# Designing a nanobody against cytidine deaminase

The target is bacterial cytidine deaminase, which converts cytidine to uridine. The site combines loops and helices bearing aromatic side chains and exposed backbone.

Target sequence: MLEDPAAPIELINAAAAVRMRAYAPYSKFLVGAAVRADDGSVYAGCNVENSSFGLTICAERNAVAQMAAAGRRRAVEIAITTTGGHAPCGACRQVLSEFSRGLTVWLVDVDSSGKPVSADRTTLEVLLPRQFEFGESE

Starting nanobody: EVQLVESGGGLVQPGRSLTLSCAASGFTFSNILMGWYRQAPGKQRELVAAIFQDNNSLADSVKGRFTISRDNAKNSIYLQMNSLRPEDTALYYCAAADLRRDGNEQYWGQGTQVTVSS

In silico complex, binder last:
Amino acid sequence: MLEDPAAPIELINAAAAVRMRAYAPYSKFLVGAAVRADDGSVYAGCNVENSSFGLTICAERNAVAQMAAAGRRRAVEIAITTTGGHAPCGACRQVLSEFSRGLTVWLVDVDSSGKPVSADRTTLEVLLPRQFEFGESE
Amino acid sequence: EVQLVESGGGLVQPGRSLTLSCAASGFTFSNILMGWYRQAPGKQRELVAAIFQDNNSLADSVKGRFTISRDNAKNSIYLQMNSLRPEDTALYYCAAADLRRDGNEQYWGQGTQVTVSS
């Protein structure tokens, strides 16, 4: 059972489900992400590896790409499912910041069957305190 | 600065063994997918083995003969090559990519030659 009463069960379950479809034959490290746009709609993505390692696309970026393809531009909440409850990488944090202000981030640990077992709440601002921004401060 | 340095290549007879080493610097090692590629003369570079944390994968052509391992204290990965065949002759490259990093950056070592012949 997740302890935080604010934990978004629907979003977490979407991230957990899509994680099981990850294409990660090289690392075997499965990641899922589900992002909620400001209209409440949910978009999910998983990591997609490549034999040329640098062409790997992270789950967070794939989720945001789905949101953008649906015409949405503002993310308000994201759940990220991994074994270990890992935070997004710096590059994924920067991509998320392009589409958000004050993004709530749920770092979700899953067990060996892929079931969510804990969810830690943080914010993108805590994870990426020096964001690159274009055209601000006028 | 990211650096990958391979060693352990050489000339060996068919059926013998070699161990290749790759020392990595400039990484946070826990988030790095590492592996070995090889390129034989006139052929495309191919992925041979990959390792991430406690997980690894091997190309079908080397399963049962090669193993990949890592030593986190030395920031190094190893390719143990047993039962070597002439078709394993190639320049072997260590490679690394940060799985949590956005972009196309994959880092390469200089390569170490493995020649399997009588």

All structures and binding outcomes here are computed, not measured. Numbering runs sequentially along each chain, and residues are the binder's unless marked as the target's. The reference is the best design so far.

## Round 1: Leu33 to Met, Ala50 to Val, Asp102 to Gln

Problem: Leu33 and Ala50 contact target Tyr26 and Phe53; Asp102 salt-bridges target Arg61. Which way should predicted binding move?

Solution: Downward. No reliable pose emerges, so crowding and lost charge pairing are only possible explanations.

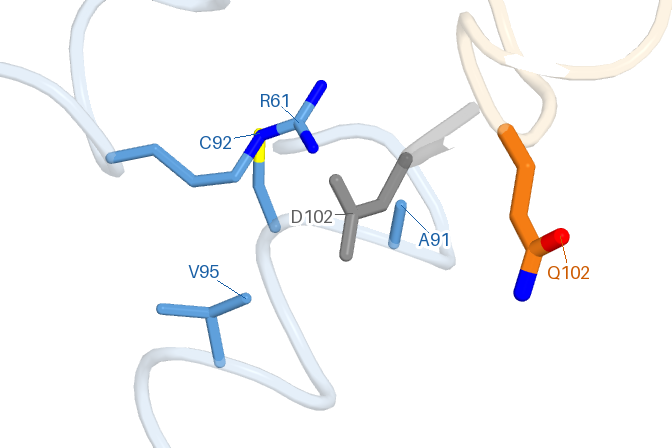
Asp102 to Gln, old side chain gray and new orange, with target Arg61 and Ala91 in blue. Here and below, any dashes link polar atoms that lie close in one sampled model; the text goes by what most predictions agree on, which may be fewer bonds.

## Round 2: Asp102 to Gly, Asn104 to Gly, Gln106 to Glu

Problem: Asp102 pairs with target Arg61, Asn104 grazes target Gly54, and Gln106 hydrogen-bonds target Ser52, Phe53 and Gly54. How would modelled affinity compare?

Solution: Roughly unchanged, so the reference stays. Glu106 keeps the bonds to target Phe53 and Gly54. The salt bridge disappears, suggesting it is dispensable or compensated.

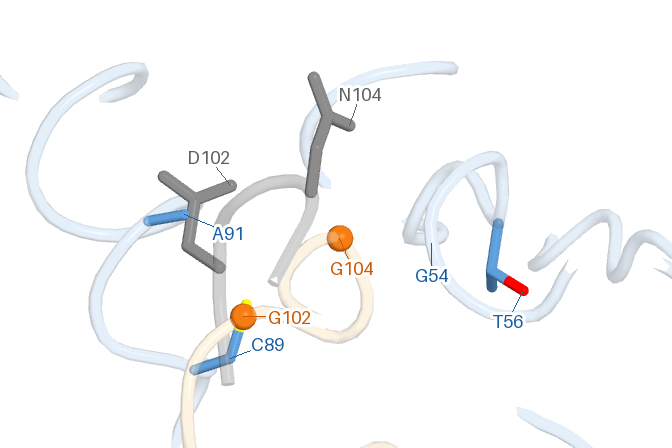
Asp102 to Gly and Asn104 to Gly, overlaid near target Gly54 and Ala91.

## Round 3: Ala97 to Tyr, Arg101 to Asp, Gly103 to Ser

Problem: Ala97 contacts target Phe53; the others only skim the target. Would ordering this variant give a better predicted binder?

Solution: Yes, and it becomes the reference. Tyr97 covers target Phe53 and Gly54, though Asp102 stops packing against target Arg61. The larger ring plausibly buries more surface, but its effect is not isolated.

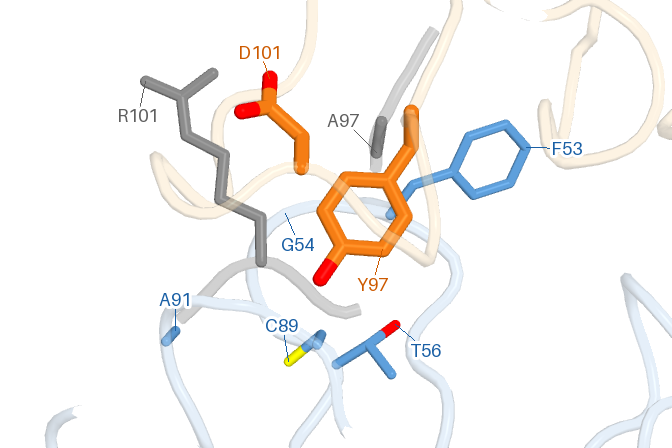
Ala97 to Tyr and Arg101 to Asp, with target Phe53, Gly54 and Ala91.

## Round 4: Ser30 to Thr, Asn56 to Thr

Problem: Ser30 makes no lasting contact; Asn56's backbone hydrogen-bonds target Lys28. Is this a predicted upgrade or downgrade?

Solution: Neither, and the reference stays. Despite new contacts elsewhere, both threonines behave like their predecessors, probably explaining the tie.

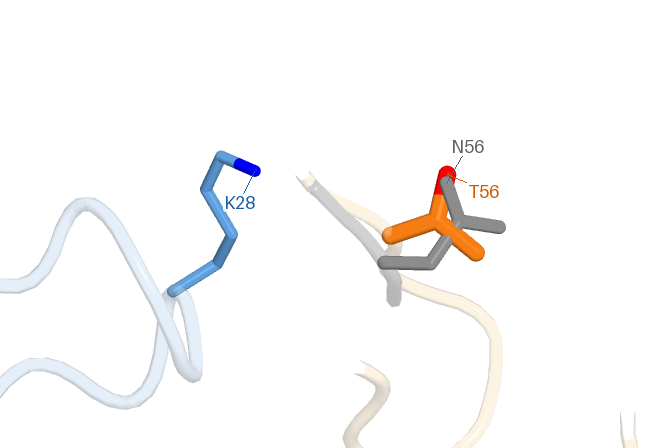
Asn56 to Thr, with target Lys28.

## Round 5: Asn56 to Thr, Asp102 to Gly, Asn104 to Gly

Problem: Asn56 bonds target Lys28, Asp102 rests against target Gly90, and Asn104 makes glancing contacts. Is affinity expected to rise or fall?

Solution: A gain is predicted, and all three carry forward. The backbones of Arg100, Asp101 and Gly102 now hydrogen-bond target Gly90, Ala91 and Arg61, respectively. Flexible glycines may let this loop, CDR3, settle closer, though round 2 suggests that depends on its other residues.

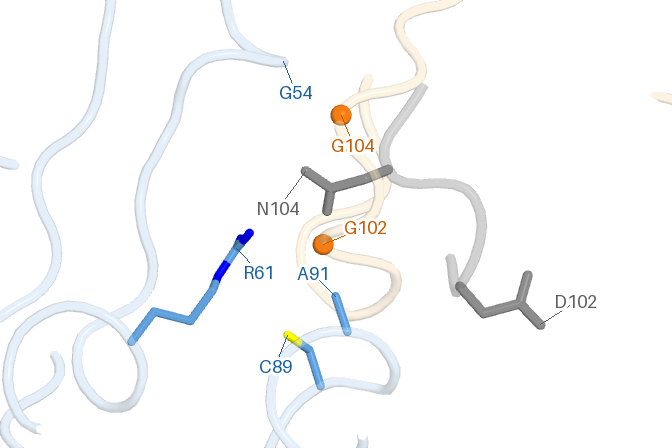
Asp102 to Gly and Asn104 to Gly, overlaid near target Arg61 and Ala91.

## Round 6: Asn55 to Asp, Tyr97 to Val, Asp101 to Asn

Problem: Asn55 bonds target Ser27, Tyr97 covers target Phe53 and Gly54, and Asp101 bonds target Ala91. Is modelled binding stronger or weaker?

Solution: Far weaker. Both hydrogen bonds vanish, and the smaller Val97 reaches only target Phe53. Each loss could contribute.

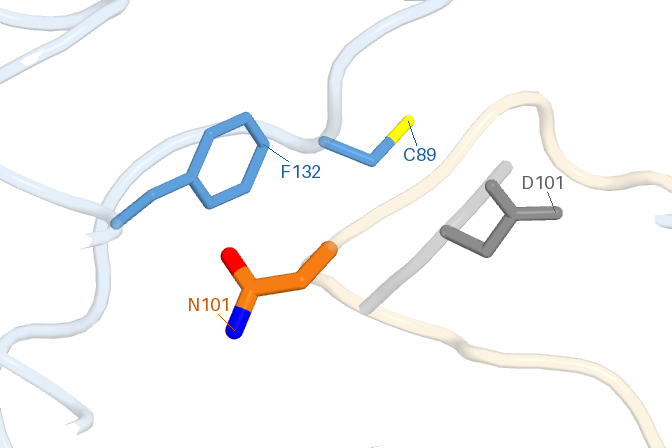
Asp101 to Asn, with target Cys89 and Phe132.

## Round 7: Leu33 to Arg, Ser57 to Gly, Arg100 to Glu

Problem: Leu33 contacts target Tyr26, Ser27 and Phe53, Ser57 brushes target Tyr26, and Arg100 bonds target Gly90. Where should predicted binding move?

Solution: Sharply downward, with no dependable pose. Burying a charge at position 33 is one possible cause.

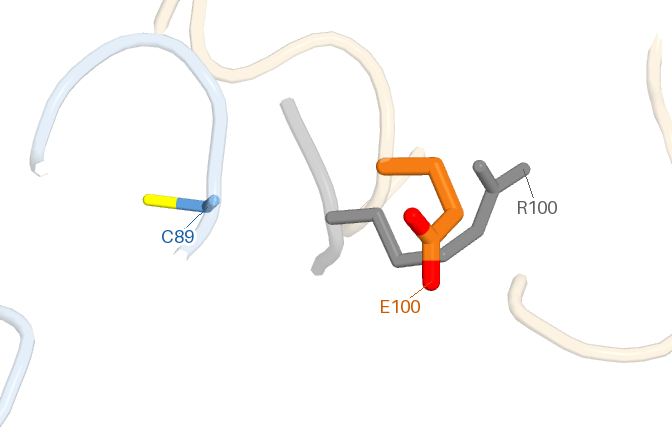
Arg100 to Glu, laid onto the earlier pose near target Cys89.

## Round 8: Leu58 to Tyr, Gly104 to Asn, Gln106 to Met

Problem: Leu58 lacks stable contacts, Gly104 grazes target Gly54, and Gln106 bonds the backbone of target Phe53 and Gly54. How would computed affinity compare?

Solution: It is lower. Asn104 bonds target Arg61, Met106 lies against target Ser52 through Gly54, and Tyr58 stays unengaged. These contacts do not clearly explain the decline.

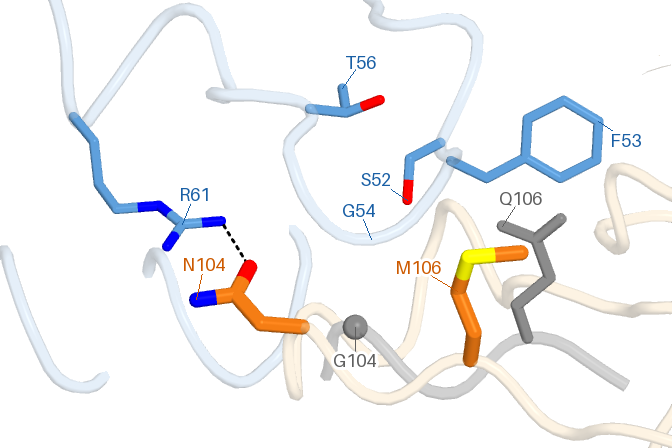
Gln106 to Met and Gly104 to Asn, with target Phe53 and Arg61.

## Round 9: Asn55 to Glu, Ser57 to Met

Problem: Asn55 bonds target Ser27's backbone; Ser57 skims the same loop. Would this give a better predicted binder?

Solution: No, a worse one. Met57 meets target Tyr26, but Glu55 loses the bond, perhaps because its carboxylate cannot donate one.

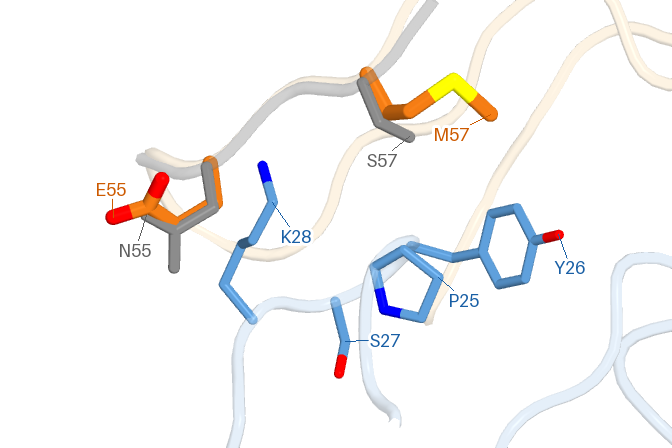
Asn55 to Glu and Ser57 to Met, with target Tyr26 and Ser27.

## Round 10: Tyr97 to Gly, Arg100 to Phe, Gln106 to Glu

Problem: Tyr97 and Gln106 engage target Phe53 and Gly54; Arg100 bonds target Gly90. Is an upgrade or downgrade expected?

Solution: A large downgrade. The pose shifts, Gly97 hardly reaches target Phe53, and Asp101 loses its bond. Contacts from Phe100 and Glu106 apparently cannot compensate.

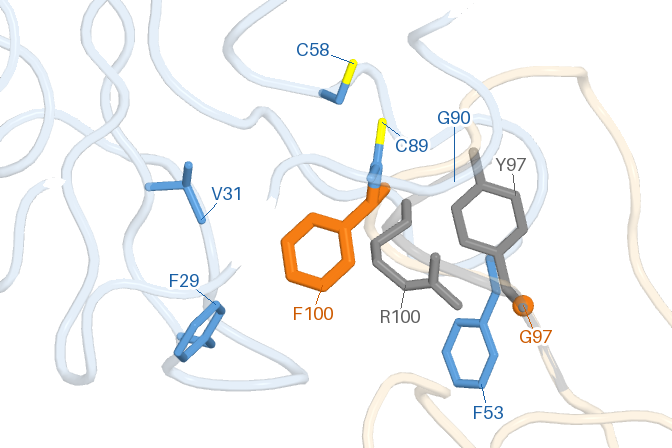
Arg100 to Phe and Tyr97 to Gly, overlaid near target Phe29 and Phe53.

## Round 11: Gly35 to Val, Leu99 to Met, Asp101 to Ser

Problem: Gly35 grazes target Phe53, Leu99 brushes target Ser27 and Cys89, and Asp101 bonds target Ala91. Should modelled affinity rise or fall?

Solution: It falls. Ser101 keeps the backbone bond and Met99 reaches target Phe53, but Tyr37 and Leu47 lose that ring. Valine's bulk may displace it.

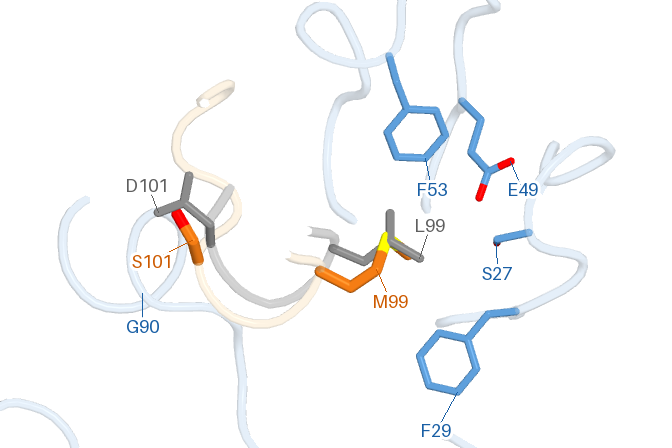
Asp101 to Ser and Leu99 to Met, with target Phe53 and Gly90.

## Round 12: Leu33 to Ile, Ala50 to Leu

Problem: Both original residues sit against target Tyr26 and Phe53. Is predicted binding stronger or weaker?

Solution: Much weaker, without a trustworthy pose. As in round 1, enlarging position 50 may crowd the rings.

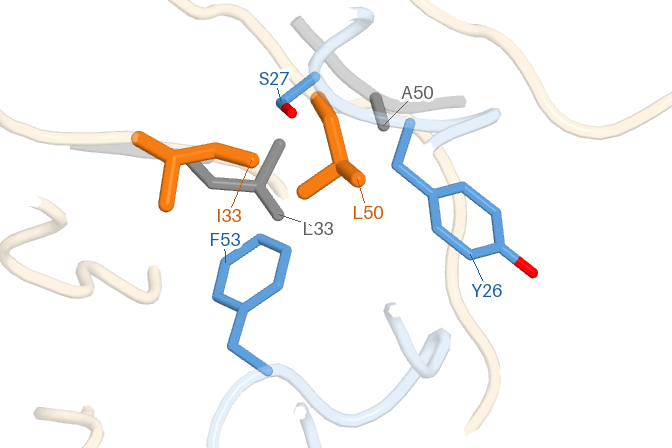
Leu33 to Ile and Ala50 to Leu, with target Tyr26 and Phe53.

## Round 13: Asn31 to Ser, Gln106 to Met

Problem: Asn31 has no lasting contact; Gln106 hydrogen-bonds target Phe53 and Gly54. Which way should computed binding move?

Solution: Upward, giving a new reference. Ser31 stays unengaged, while Met106 packs against both target residues. Nonpolar contact plausibly outweighs the lost bonds, suggesting that round 8 suffered from its other mutations.

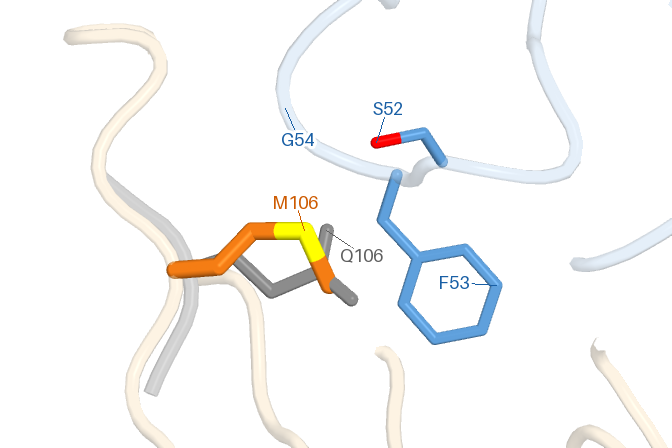
Gln106 to Met, with target Ser52, Phe53 and Gly54.

## Round 14: Gly35 to Pro, Gly104 to Phe

Problem: These glycines lightly touch target Phe53 and Gly54, respectively. How would predicted affinity compare?

Solution: It is far lower. Pro35 meets target Phe53 and Phe104 meets target Ala91, but Tyr37 and Ala50 lose their packing against target Phe53. Filling position 35 again seems disruptive.

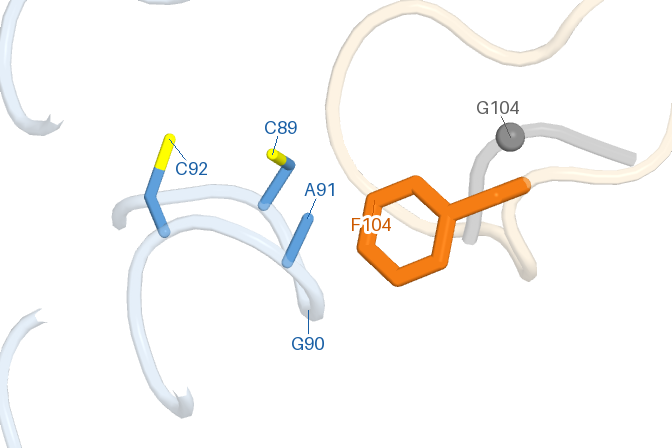
Gly104 to Phe, overlaid near target Gly90 and Ala91.

## Round 15: Tyr97 to Met, Gly102 to Asp

Problem: Tyr97 covers target Phe53 and Gly54; Gly102 bonds target Arg61. Would this be a better modelled binder?

Solution: No, a much worse one. Met97 contacts target Phe53 and Thr56, and Asp102 takes over Asp101's bond to target Ala91. Losing the ring, the flexibility or both may be responsible.

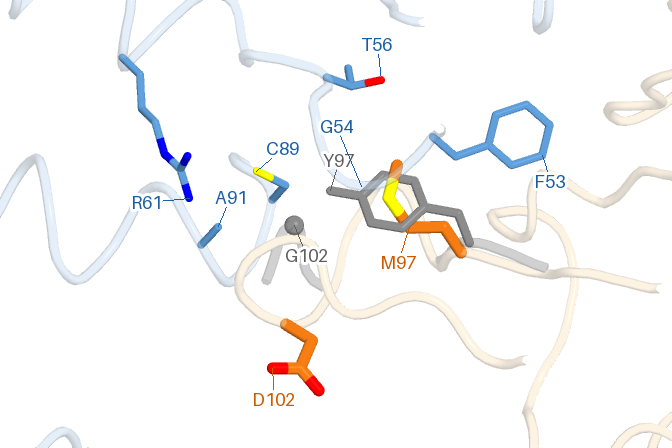
Tyr97 to Met and Gly102 to Asp, with target Phe53 and Arg61.

## Round 16: Asn55 to His, Ser57 to Phe

Problem: Asn55 bonds target Ser27; Ser57 brushes target Tyr26. Is this a predicted upgrade or downgrade?

Solution: A sideways move, so the reference stays. Phe57 packs against target Tyr26, perhaps offsetting hydrogen bonds lost at binder positions 55 and 56.

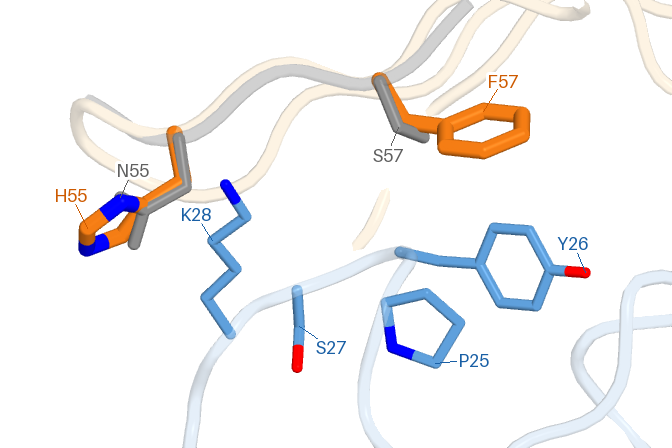
Asn55 to His and Ser57 to Phe, with target Tyr26 and Lys28.

## Round 17: Leu33 to Ile, Arg100 to Phe, Ser103 to Leu

Problem: Leu33 contacts target Tyr26, Ser27 and Phe53, Arg100 bonds target Gly90, and Ser103 grazes target Ala91. Is an affinity gain or loss expected?

Solution: A loss is predicted. Ile33 keeps those contacts, and Phe100 and Leu103 add packing, but Gly102 releases target Arg61. Added bulk may distort CDR3.

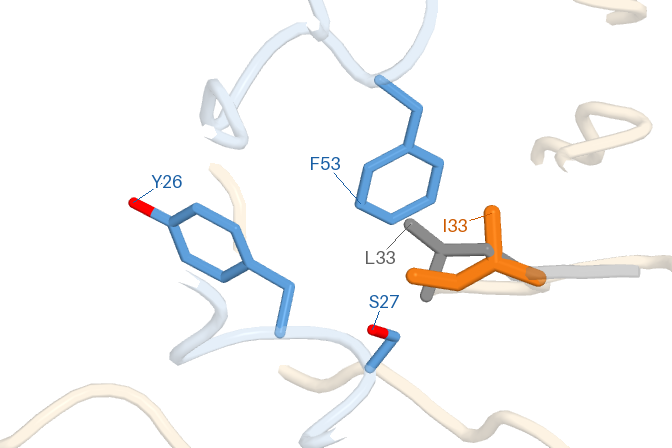
Leu33 to Ile, with target Tyr26, Ser27 and Phe53.

## Round 18: Gly35 to Leu, Gly104 to Asn

Problem: Gly35 skims target Phe53, and Gly104 skims target Gly54. Is computed binding stronger or weaker?

Solution: Far weaker. Leu35 contacts target Phe53 while Tyr37 and Leu47 lose it, again suggesting crowding. Asn104 makes only faint contacts and may restrict the loop.

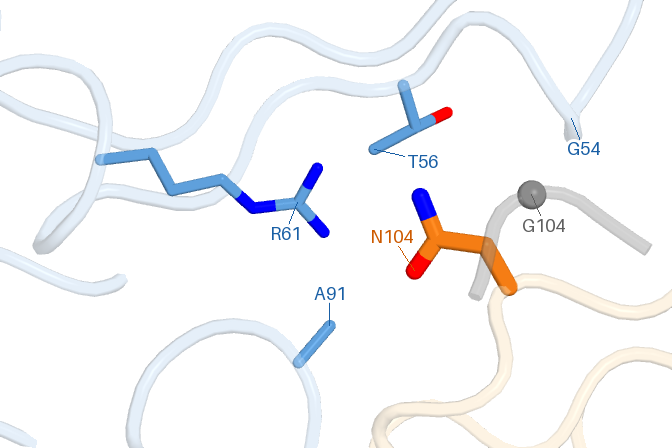
Gly104 to Asn, with target Gly54 and Arg61.

## What this target wants

The best design comes from round 13. It carries Asn31 to Ser, Asn56 to Thr, Ala97 to Tyr, Arg101 to Asp, Asp102 to Gly, Gly103 to Ser, Asn104 to Gly and Gln106 to Met. It is predicted to bind far better than the start, with moderate confidence in its interface.

Final sequence: EVQLVESGGGLVQPGRSLTLSCAASGFTFSSILMGWYRQAPGKQRELVAAIFQDNTSLADSVKGRFTISRDNAKNSIYLQMNSLRPEDTALYYCAAYDLRDGSGEMYWGQGTQVTVSS

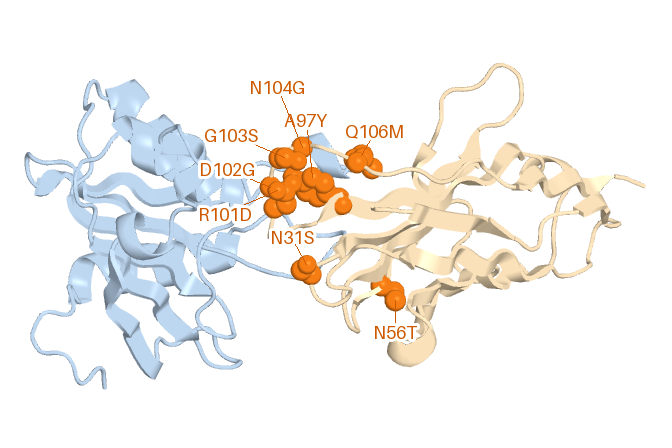
The final complex, target pale blue and binder pale orange, with mutated side chains as orange spheres.

The predictions favor a nonpolar cradle around target Phe53, built from binder Leu33, Tyr37, Leu47, Ala50, aromatic Tyr97 and flexible Met106, with Gly35 leaving room. Nearby, binder Phe52, Asn55 and Thr56 hold the target loop spanning Ser27 to Phe29. Binder positions 100 to 102 bond through their backbone, apparently helped by glycines at 102 and 104.

They disfavor bulk at 35 or 50, arginine at 33, acids at 55, phenylalanine at 100, and replacing Tyr97 or either CDR3 glycine. Because the mutations come in groups, each preference remains an inference.